# Variants of a minibinder against a GIY-YIG nuclease family protein

The starting design is a helical minibinder of 71 residues, modelled against a GIY-YIG nuclease family protein from Alphaproteobacteria.

Target sequence: MPREARKAAVNAYKDRAVEAGIYAIRCAATGETWVGGAPDLPAIRNRLWFTLRLGTNTHRTLQDAWNRHGADAFAFEIVERLDEEASGYVRDRAMREHLTRWADRLGAVRI

Starting design: SKLTREEYKKDTGDLFYEFMKDEYSQGFSLAEIKKIPKEALQKRKDLMSDEEFSRMKEVRDESLEEFLAAN

This is the structural model for those sequences.
Amino acid sequence: MPREARKAAVNAYKDRAVEAGIYAIRCAATGETWVGGAPDLPAIRNRLWFTLRLGTNTHRTLQDAWNRHGADAFAFEIVERLDEEASGYVRDRAMREHLTRWADRLGAVRI
Amino acid sequence: SKLTREEYKKDTGDLFYEFMKDEYSQGFSLAEIKKIPKEALQKRKDLMSDEEFSRMKEVRDESLEEFLAAN
């Protein structure tokens, strides 16, 4: 594939709307749940798993549980996708409100 | 189980390499791909010895070189 065509394909991919929303991380061994919001759900999953595997995740209770029970006990789940056509302030406000509701509903630690 | 020195180096390098490959497949730039591993290791600096930190930096940099050569 010519370099210019490949570069154009990558740029077109990056210009597409991404999945914003609320995610949950669950530990099957304990039933513990953590919830967070992200503008790019696939990206946050990759980055969370990387930092947990490396031992450098900043959310202490999550990292401690991961170290105690191992990666196989943990699952990432999208609990709600937000409208990606709404952006900026409107999306950020909706994300914050929905995150609060999900944390309360699930009895989860906000991260 | 306890890993040999060589297995430890390979396992840690695979973490960095697979992260970079996954980010690249999602369309992130090279600058963005480098940022997360650098910040993650920096956050752990105070929780490891200077020797361990230097070793992890070397493994990260080797993995980056391997990624660039392949992609």
């Amino acid at each position: 594939m010519p370099r210019e065509a490949r570069k154009a394909a990558v740029n077109a991919y990056k210009d597409r709307a991404v999945e914003a929303g609320i995610y949950a991380i669950r530990c099957a061994a304990t039933g513990e749940t953590w919830v967070g919001g992200a503008p790019d759900l696939p990206a946050i999953r990759n980055r969370l798993w990387f930092t947990l595997r490396l031992g450098t995740n900043t959310h202490r209770t999550l990292q401690d549980a991961w170290n105690r029970h191992g990666a196989d006990a943990f699952a990432f789940e999208i609990v709600e996708r937000l409208d990606e056509e709404a952006s900026g302030y409107v999306r950020d406000r909706a994300m914050r409100e929905h995150l609060t509701r999900w944390a309360d509903r699930l009895g989860a630690v906000r991260i | 189980s306890k890993l040999t020195r060589e297995e430890y180096k390979k396992d840690t390098g695979d973490l960095f390499y697979e992260f970079m490959k996954d980010e690249y497949s999602q369309g992130f730039s090279l600058a963005e791909i480098k940022k997360i591993p650098k910040e993650a290791l920096q956050k752990r600096k105070d929780l490891m010895s200077d020797e361990e930190f230097s070793r992890m930096k070397e493994v990260r940099d080797e993995s980056l070189e391997e990624f660039l050569a392949a992609n």

The binder's first helix lies against a largely helical stretch of the target, from Pro42 to Leu54. The following loop and second helix add contacts with target Arg47, Phe50 and the loop around Thr56. All structures and effects described here are predictions, and none has been tested by experiment.

Each mutant is compared with its parent sequence, the best design up to that point. Replacements are always in the binder.

## 1. Gln26 to Thr

Gln26, in the first helix, rests against target Pro42 and hydrogen-bonds to the backbone of Ala43. With threonine, predicted affinity is much lower. The mutant cannot be placed reliably, perhaps because threonine is too short to reach that backbone.

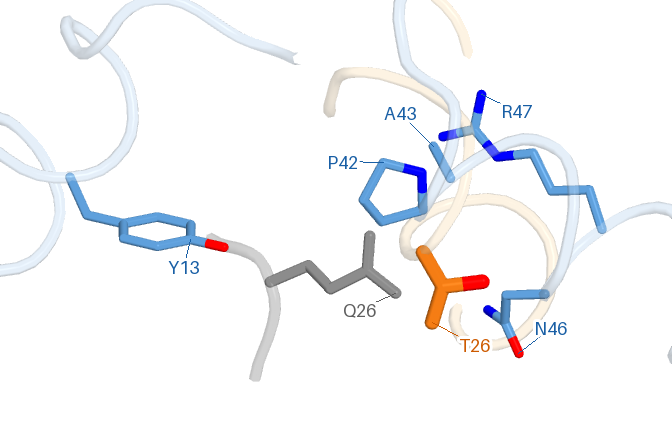
Gln26 (gray) to Thr (orange), overlaid on the parent pose, with target Pro42, Ala43 and their neighbours in blue. Only one of the repeated predictions is pictured each time, with dashes for its possible hydrogen bonds; only those that persist from model to model count as bonds in the text.

## 2. Phe19 to Arg, Ser25 to Met, Ser29 to Asn and Lys43 to Leu

In the first helix, Phe19 lies against target Asn46, Arg47 and Phe50, and Ser25 grazes target Tyr13. Loop residue Ser29 has no lasting partner, while Lys43 in the second helix meets target Thr58. The mutant comes out far behind in the prediction, with no dependable binding mode. Arg19 may be repelled by target Arg47, although its effect is not isolated.

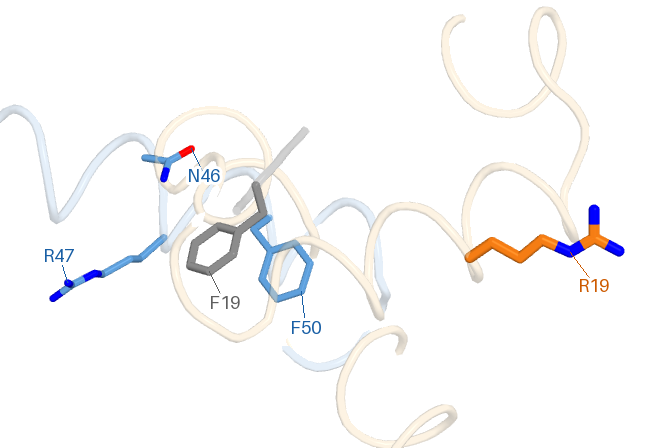
Phe19 to Arg on the parent pose, beside target Asn46, Arg47 and Phe50.

## 3. Gln26 to Phe

An aromatic ring replaces the amide that bonds to the backbone of target Ala43. Predicted binding is sharply reduced. No clear complex emerges, plausibly because phenylalanine adds bulk and cannot supply that hydrogen bond.

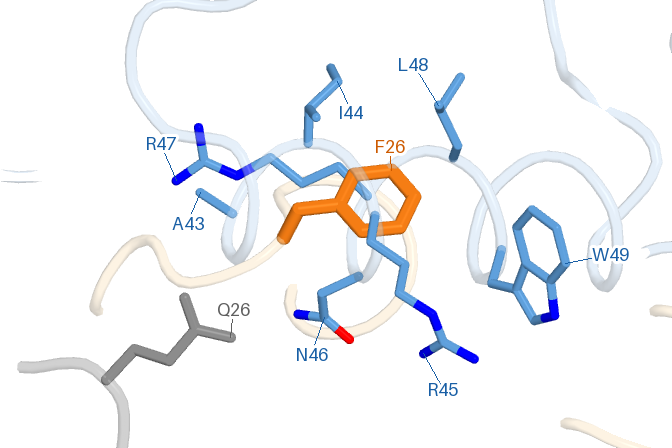
Gln26 to Phe on the parent pose, with target Ala43 through Trp49.

## 4. Phe28 to Ile

Phe28, in the loop after the first helix, covers target Ala43 and Arg47. Isoleucine is predicted to be very damaging. The binder's position becomes uncertain, suggesting that a branched side chain substitutes poorly for a flat ring here.

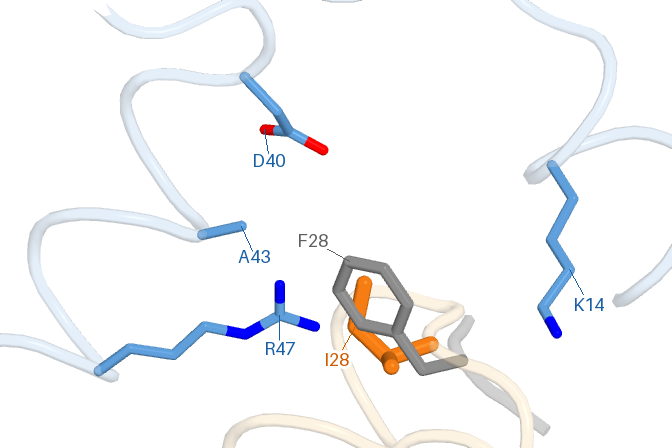
Phe28 to Ile on the parent pose, near target Ala43 and Arg47.

## 5. Gln26 to Tyr

Tyrosine takes the place of the glutamine beside target Pro42 and Ala43. The replacement is expected to reduce affinity greatly, and no reliable pose results. Tyrosine can hydrogen-bond, but its rigid ring probably holds the hydroxyl away from where the amide sat.

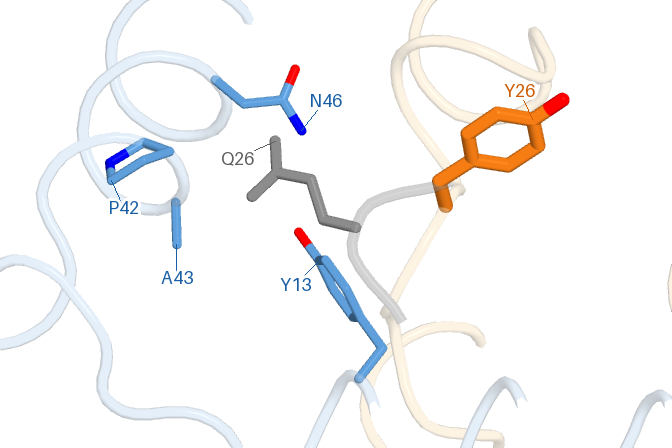
Gln26 to Tyr on the parent pose, near target Tyr13, Pro42, Ala43 and Asn46.

## 6. Thr4 to Ser, Gln26 to Leu, Phe28 to Tyr and Ala40 to Leu

Gln26 and Phe28 both meet target Ala43, and Ala40 in the second helix lightly touches the patch around target Phe50. Thr4, near the N-terminus, makes no stable contact. Predicted affinity is far lower, and the binding mode is unresolved. Loss of the Gln26 amide could suffice, given the single replacements there.

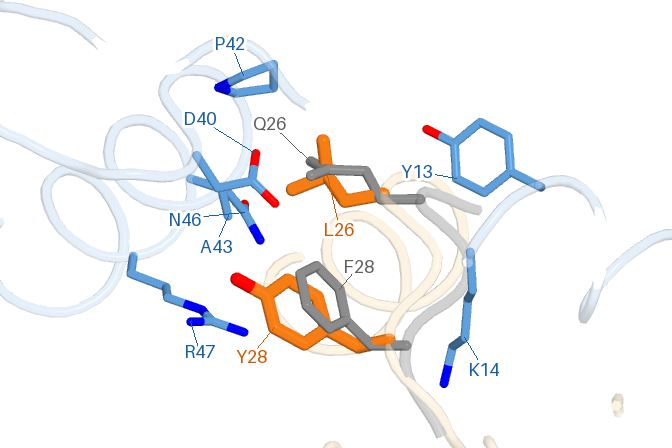
Gln26 to Leu and Phe28 to Tyr on the parent pose, near target Pro42, Ala43 and Arg47.

## 7. Leu15 to Val, Glu23 to Gln, Phe28 to Lys and Pro37 to Val

In the first helix, Leu15 contacts target Arg53, and Glu23 forms a salt bridge with target Arg47, which Phe28 also touches. Pro37, in the second helix, meets target Phe50. The combination is predicted to be severely damaging and yields no trustworthy pose. Removing an acid and adding a lysine near target Arg47 may spoil the charge match.

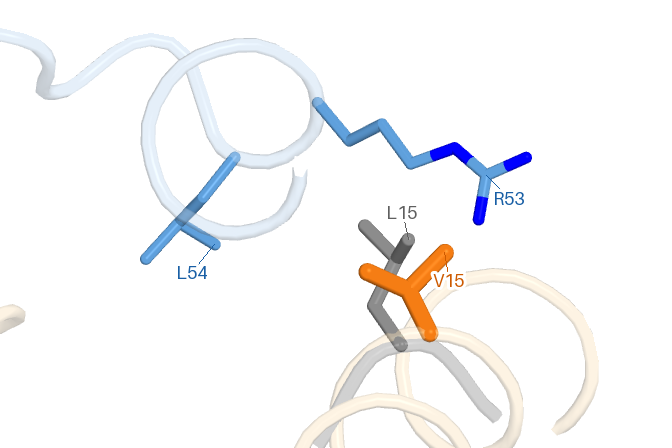
Leu15 to Val on the parent pose, beside target Arg53 and Leu54.

## 8. Leu15 to Gln, Gly27 to Tyr, Phe28 to Trp and Ala40 to Asn

Leu15 and Phe28 lean on target Arg53 and Arg47, respectively. Loop residue Gly27 skims target Val10 and Tyr13, as Ala40 does the target's Phe50 patch. Predicted binding is greatly reduced. The binder finds no definite position, possibly because the added rings crowd its loop.

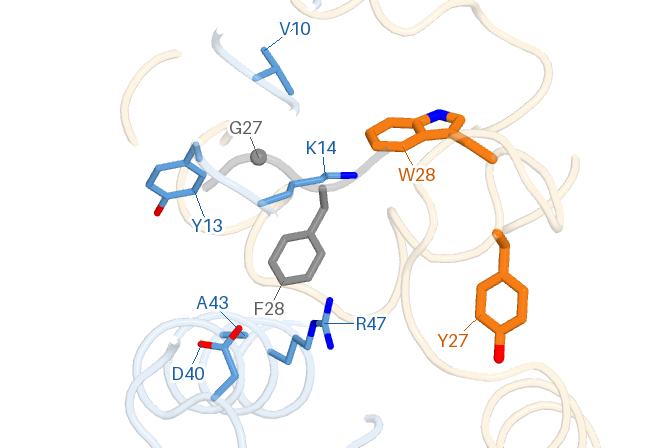
Phe28 to Trp and Gly27 to Tyr on the parent pose, near target Val10, Tyr13, Ala43 and Arg47.

## 9. Asp22 to Glu

Asp22, in the first helix, only just reaches target Asn46. Glutamate comes out far ahead in the prediction, and this mutant becomes the parent sequence.

Glu22 now lies against Asn46, probably thanks to its extra methylene, since the charge is the same. The binder shifts: the Phe19 backbone hydrogen-bonds to target Asn46, Phe28 reaches target Arg16, and Lys43 trades target Thr58 for Thr56. Phe16 loses contact with target Leu54.

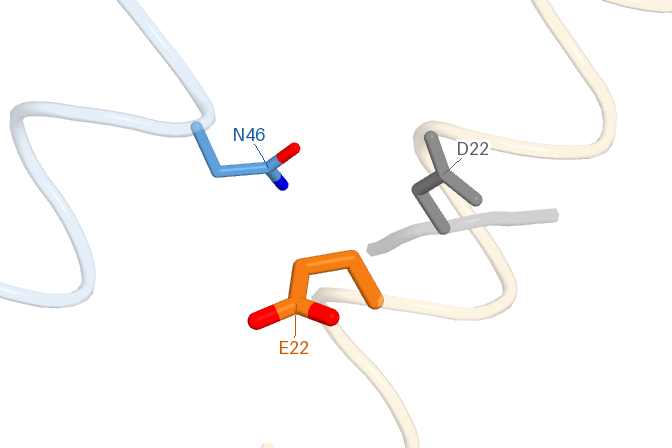
Asp22 to Glu beside target Asn46.

## 10. Gln26 to Lys

In the new parent sequence, Gln26 hydrogen-bonds to the backbone of target Pro42 and Ala43, and through its own backbone to target Arg16. Lysine is expected to reduce affinity steeply, and its complex is poorly defined. A long polar chain apparently cannot stand in for an amide, which both donates and accepts hydrogen bonds.

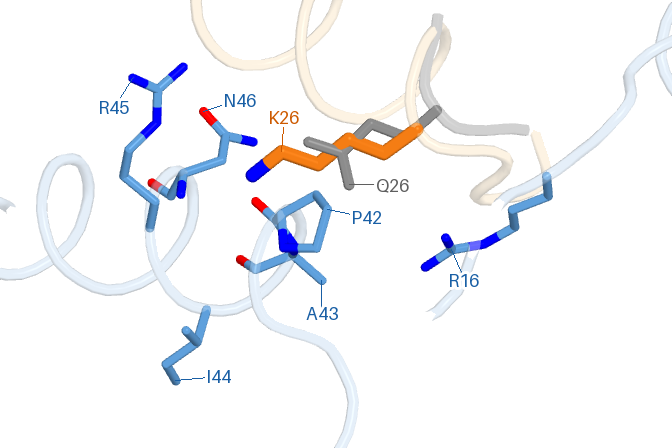
Gln26 to Lys on the parent pose, near target Arg16, Pro42 and Ala43.

## 11. Glu23 to Asn

Glu23 hydrogen-bonds to target Asn46 and pairs with the charge of Arg47. Predicted affinity is much lower with asparagine.

Asn23 keeps a bond to Asn46 but loses the salt bridge, the likeliest cause. The pose also shifts, and despite some new contacts elsewhere, Glu22 and the Phe19 backbone both release target Asn46.

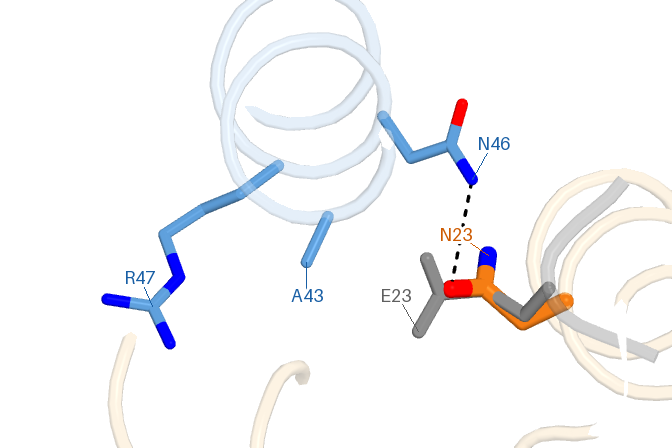
Glu23 to Asn with target Ala43, Asn46 and Arg47.

## 12. Leu15 to Ile

Leu15 sits against target Arg53. Predicted binding is improved by isoleucine, which is carried forward.

Ile15 touches target Phe50 and Leu54 as well as Arg53, so its branching may fit this largely nonpolar patch better. As the pose adjusts, Phe16 regains target Leu54, Glu18 forms a salt bridge with target Arg53, and Arg44 bonds to the backbone of target Gly55. Lys43 loosens from target Thr56.

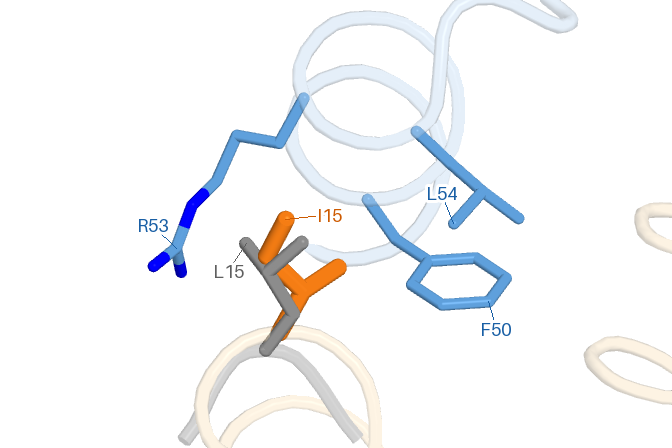
Leu15 to Ile with target Phe50, Arg53 and Leu54.

## 13. Phe19 to Leu, Glu22 to Asp, Glu23 to Asp and Arg60 to Met

Phe19, Glu22 and Glu23 surround target Asn46, whereas Arg60 in the third helix has no regular partner. This mutant falls far behind in the prediction and cannot be positioned with confidence. Shortening the central side chains, including reversing the favorable change at position 22, probably leaves them short of the target helix.

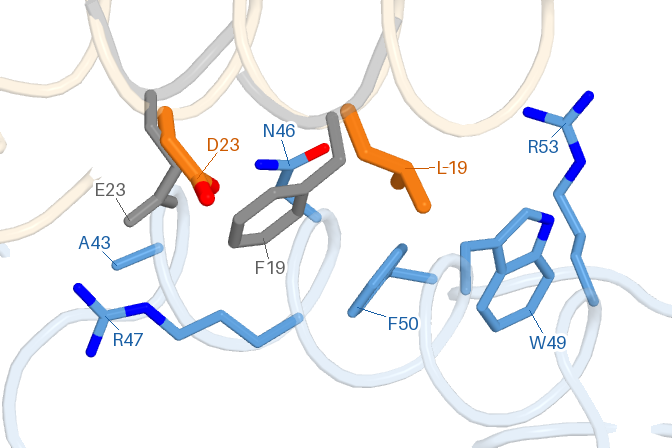
Phe19 to Leu and Glu23 to Asp on the parent pose, facing target Asn46, Arg47 and Phe50.

## 14. Phe19 to Asp

Phe19 spans target Asn46, Arg47 and Phe50. Aspartate is predicted to be highly damaging, leaving no credible pose. Even near an arginine, a small acid seems unable to compensate for the ring's broad nonpolar surface.

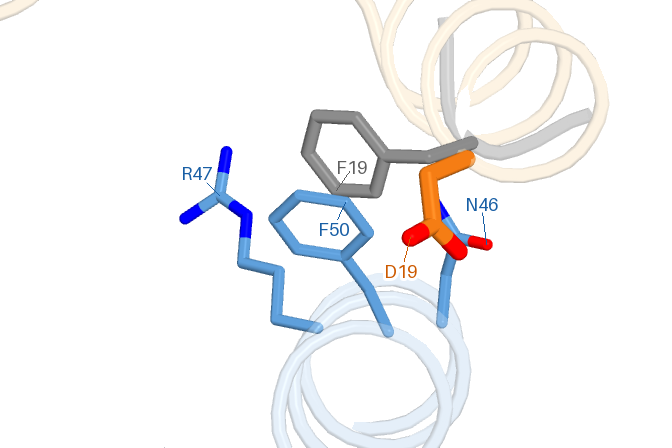
Phe19 to Asp on the parent pose, beside target Asn46, Arg47 and Phe50.

## 15. Leu64 to Ile

Leu64, in the third helix, makes no sustained contact with the target. Predicted binding is essentially unchanged, and the parent sequence is retained. Ile64 also stays off the interface, while Arg44 moves a hydrogen bond from the backbone of target Gly55 to that of Asn57.

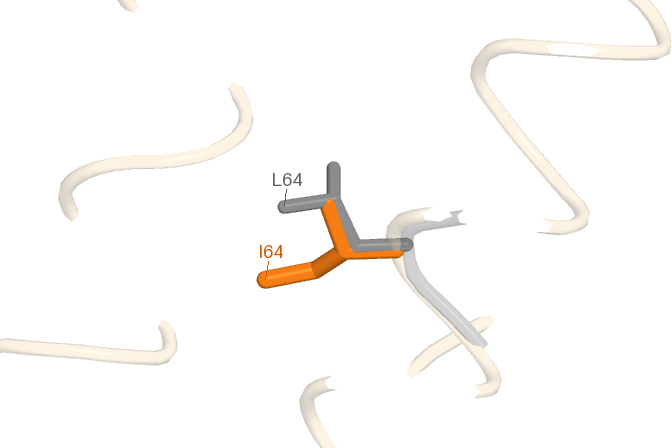
Leu64 to Ile, with the parent overlaid on the mutant pose and no target residue close enough to draw.

## 16. Glu22 to Asp, Phe28 to His, Ile36 to Leu and Arg44 to Leu

Glu22 contacts target Asn46, and Phe28 and the second helix's Ile36 both meet target Arg47. Farther along that helix, Arg44 bonds to the backbone of target Leu54 and Gly55. Together the replacements are expected to reduce affinity heavily, and the binder's placement is unclear. Leucine cannot make those bonds and Asp22 has less reach, but their shares cannot be separated.

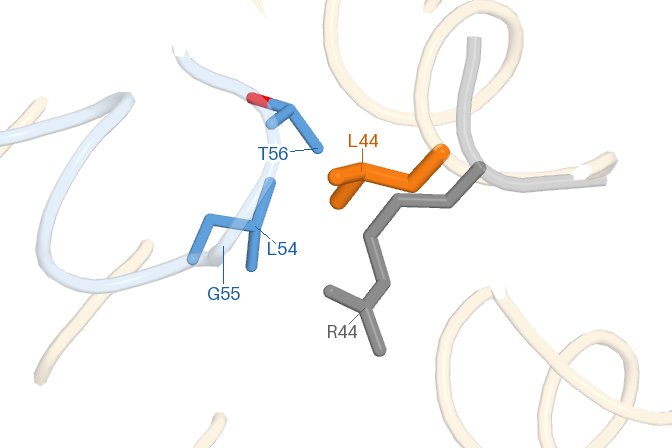
Arg44 to Leu on the parent pose, beside target Leu54, Gly55 and Thr56.

## 17. Asp11 to Lys, Pro37 to Val, Ala40 to Leu and Lys43 to Glu

Pro37 and Ala40 both rest on target Phe50, Lys43 brushes target Thr56 and Thr58, and Asp11 in the first helix lacks a steady partner. Predicted affinity is higher, and all four replacements enter the parent sequence.

Leu40 stays on Phe50, Val37 hardly reaches it, and neither Lys11 nor Glu43 engages the target. In the shifted pose, Arg44 meets target Thr51 and bonds to the backbone of Thr56, a residue that binder Leu47 now touches too. Phe28, Ile36 and Arg44 let go of target Arg47, Phe50 and Gly55, respectively. The larger Leu40 may help reseat the second helix, but no replacement can be credited alone. Leu40 and Val37 also appear in mutants 6 and 7, whose losses may therefore stem from the accompanying changes.

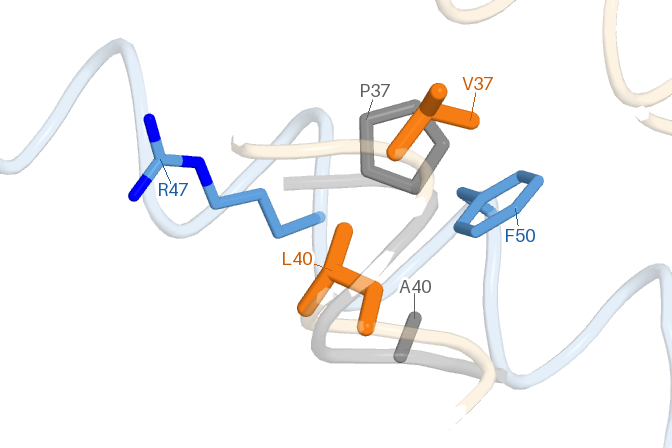
Ala40 to Leu and Pro37 to Val near target Arg47 and Phe50, with the parent overlaid on the mutant pose.

## 18. Leu64 to Ile

Leu64 remains outside the interface in the updated parent sequence. Isoleucine is predicted to be tolerated, with no clear gain, and is not kept. It makes no lasting target contact either, which probably explains the neutral result.

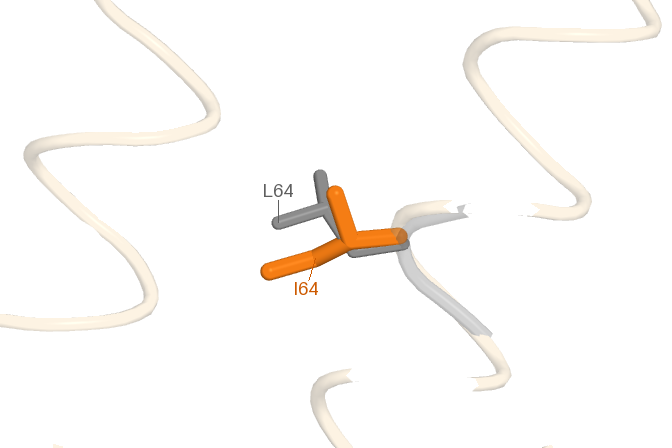
Leu64 to Ile, with the parent overlaid on the mutant pose and no target residue in range.

## The best design and what the target favors

The best design is mutant 17: SKLTREEYKKKTGDIFYEFMKEEYSQGFSLAEIKKIVKELLQERKDLMSDEEFSRMKEVRDESLEEFLAAN

It carries Lys11, Ile15, Glu22, Val37, Leu40 and Glu43, and its predicted affinity is far higher than that of the starting design. Its interface is modelled with confidence.

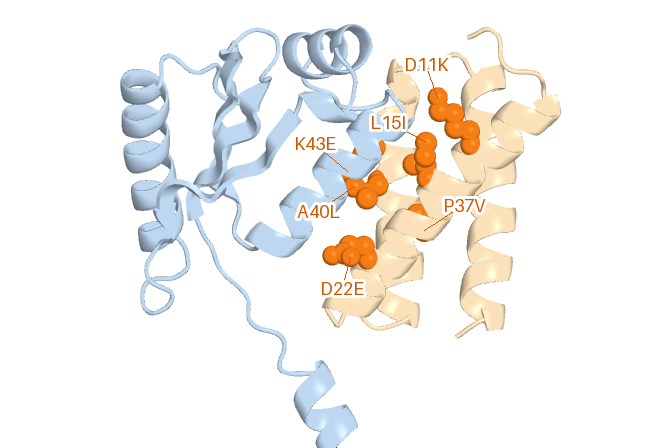
The final complex, with the target pale blue, the binder pale orange and side chains that differ from the start as orange spheres.

The predictions favor a nonpolar face over target Phe50 and Leu54, built from binder Ile15, Phe16, Phe19 and Leu40. Beside it, they favor long polar side chains: Glu22 against target Asn46, Glu23 paired with target Arg47, and the Gln26 amide on the backbone of target Pro42 and Ala43. Phe28 and Ile36 flank these polar contacts, while Arg44, Leu47 and Met56 meet the target loop at Thr56.

The changes to avoid, on these predictions, are replacing Gln26, shortening either glutamate, and giving up the phenylalanine at position 19 or 28. Similar side chains are not necessarily interchangeable at this interface: a methylene at position 22 or a shifted branch at position 15 alters predicted binding, whereas the same change in branching at position 64, away from the target, makes little difference.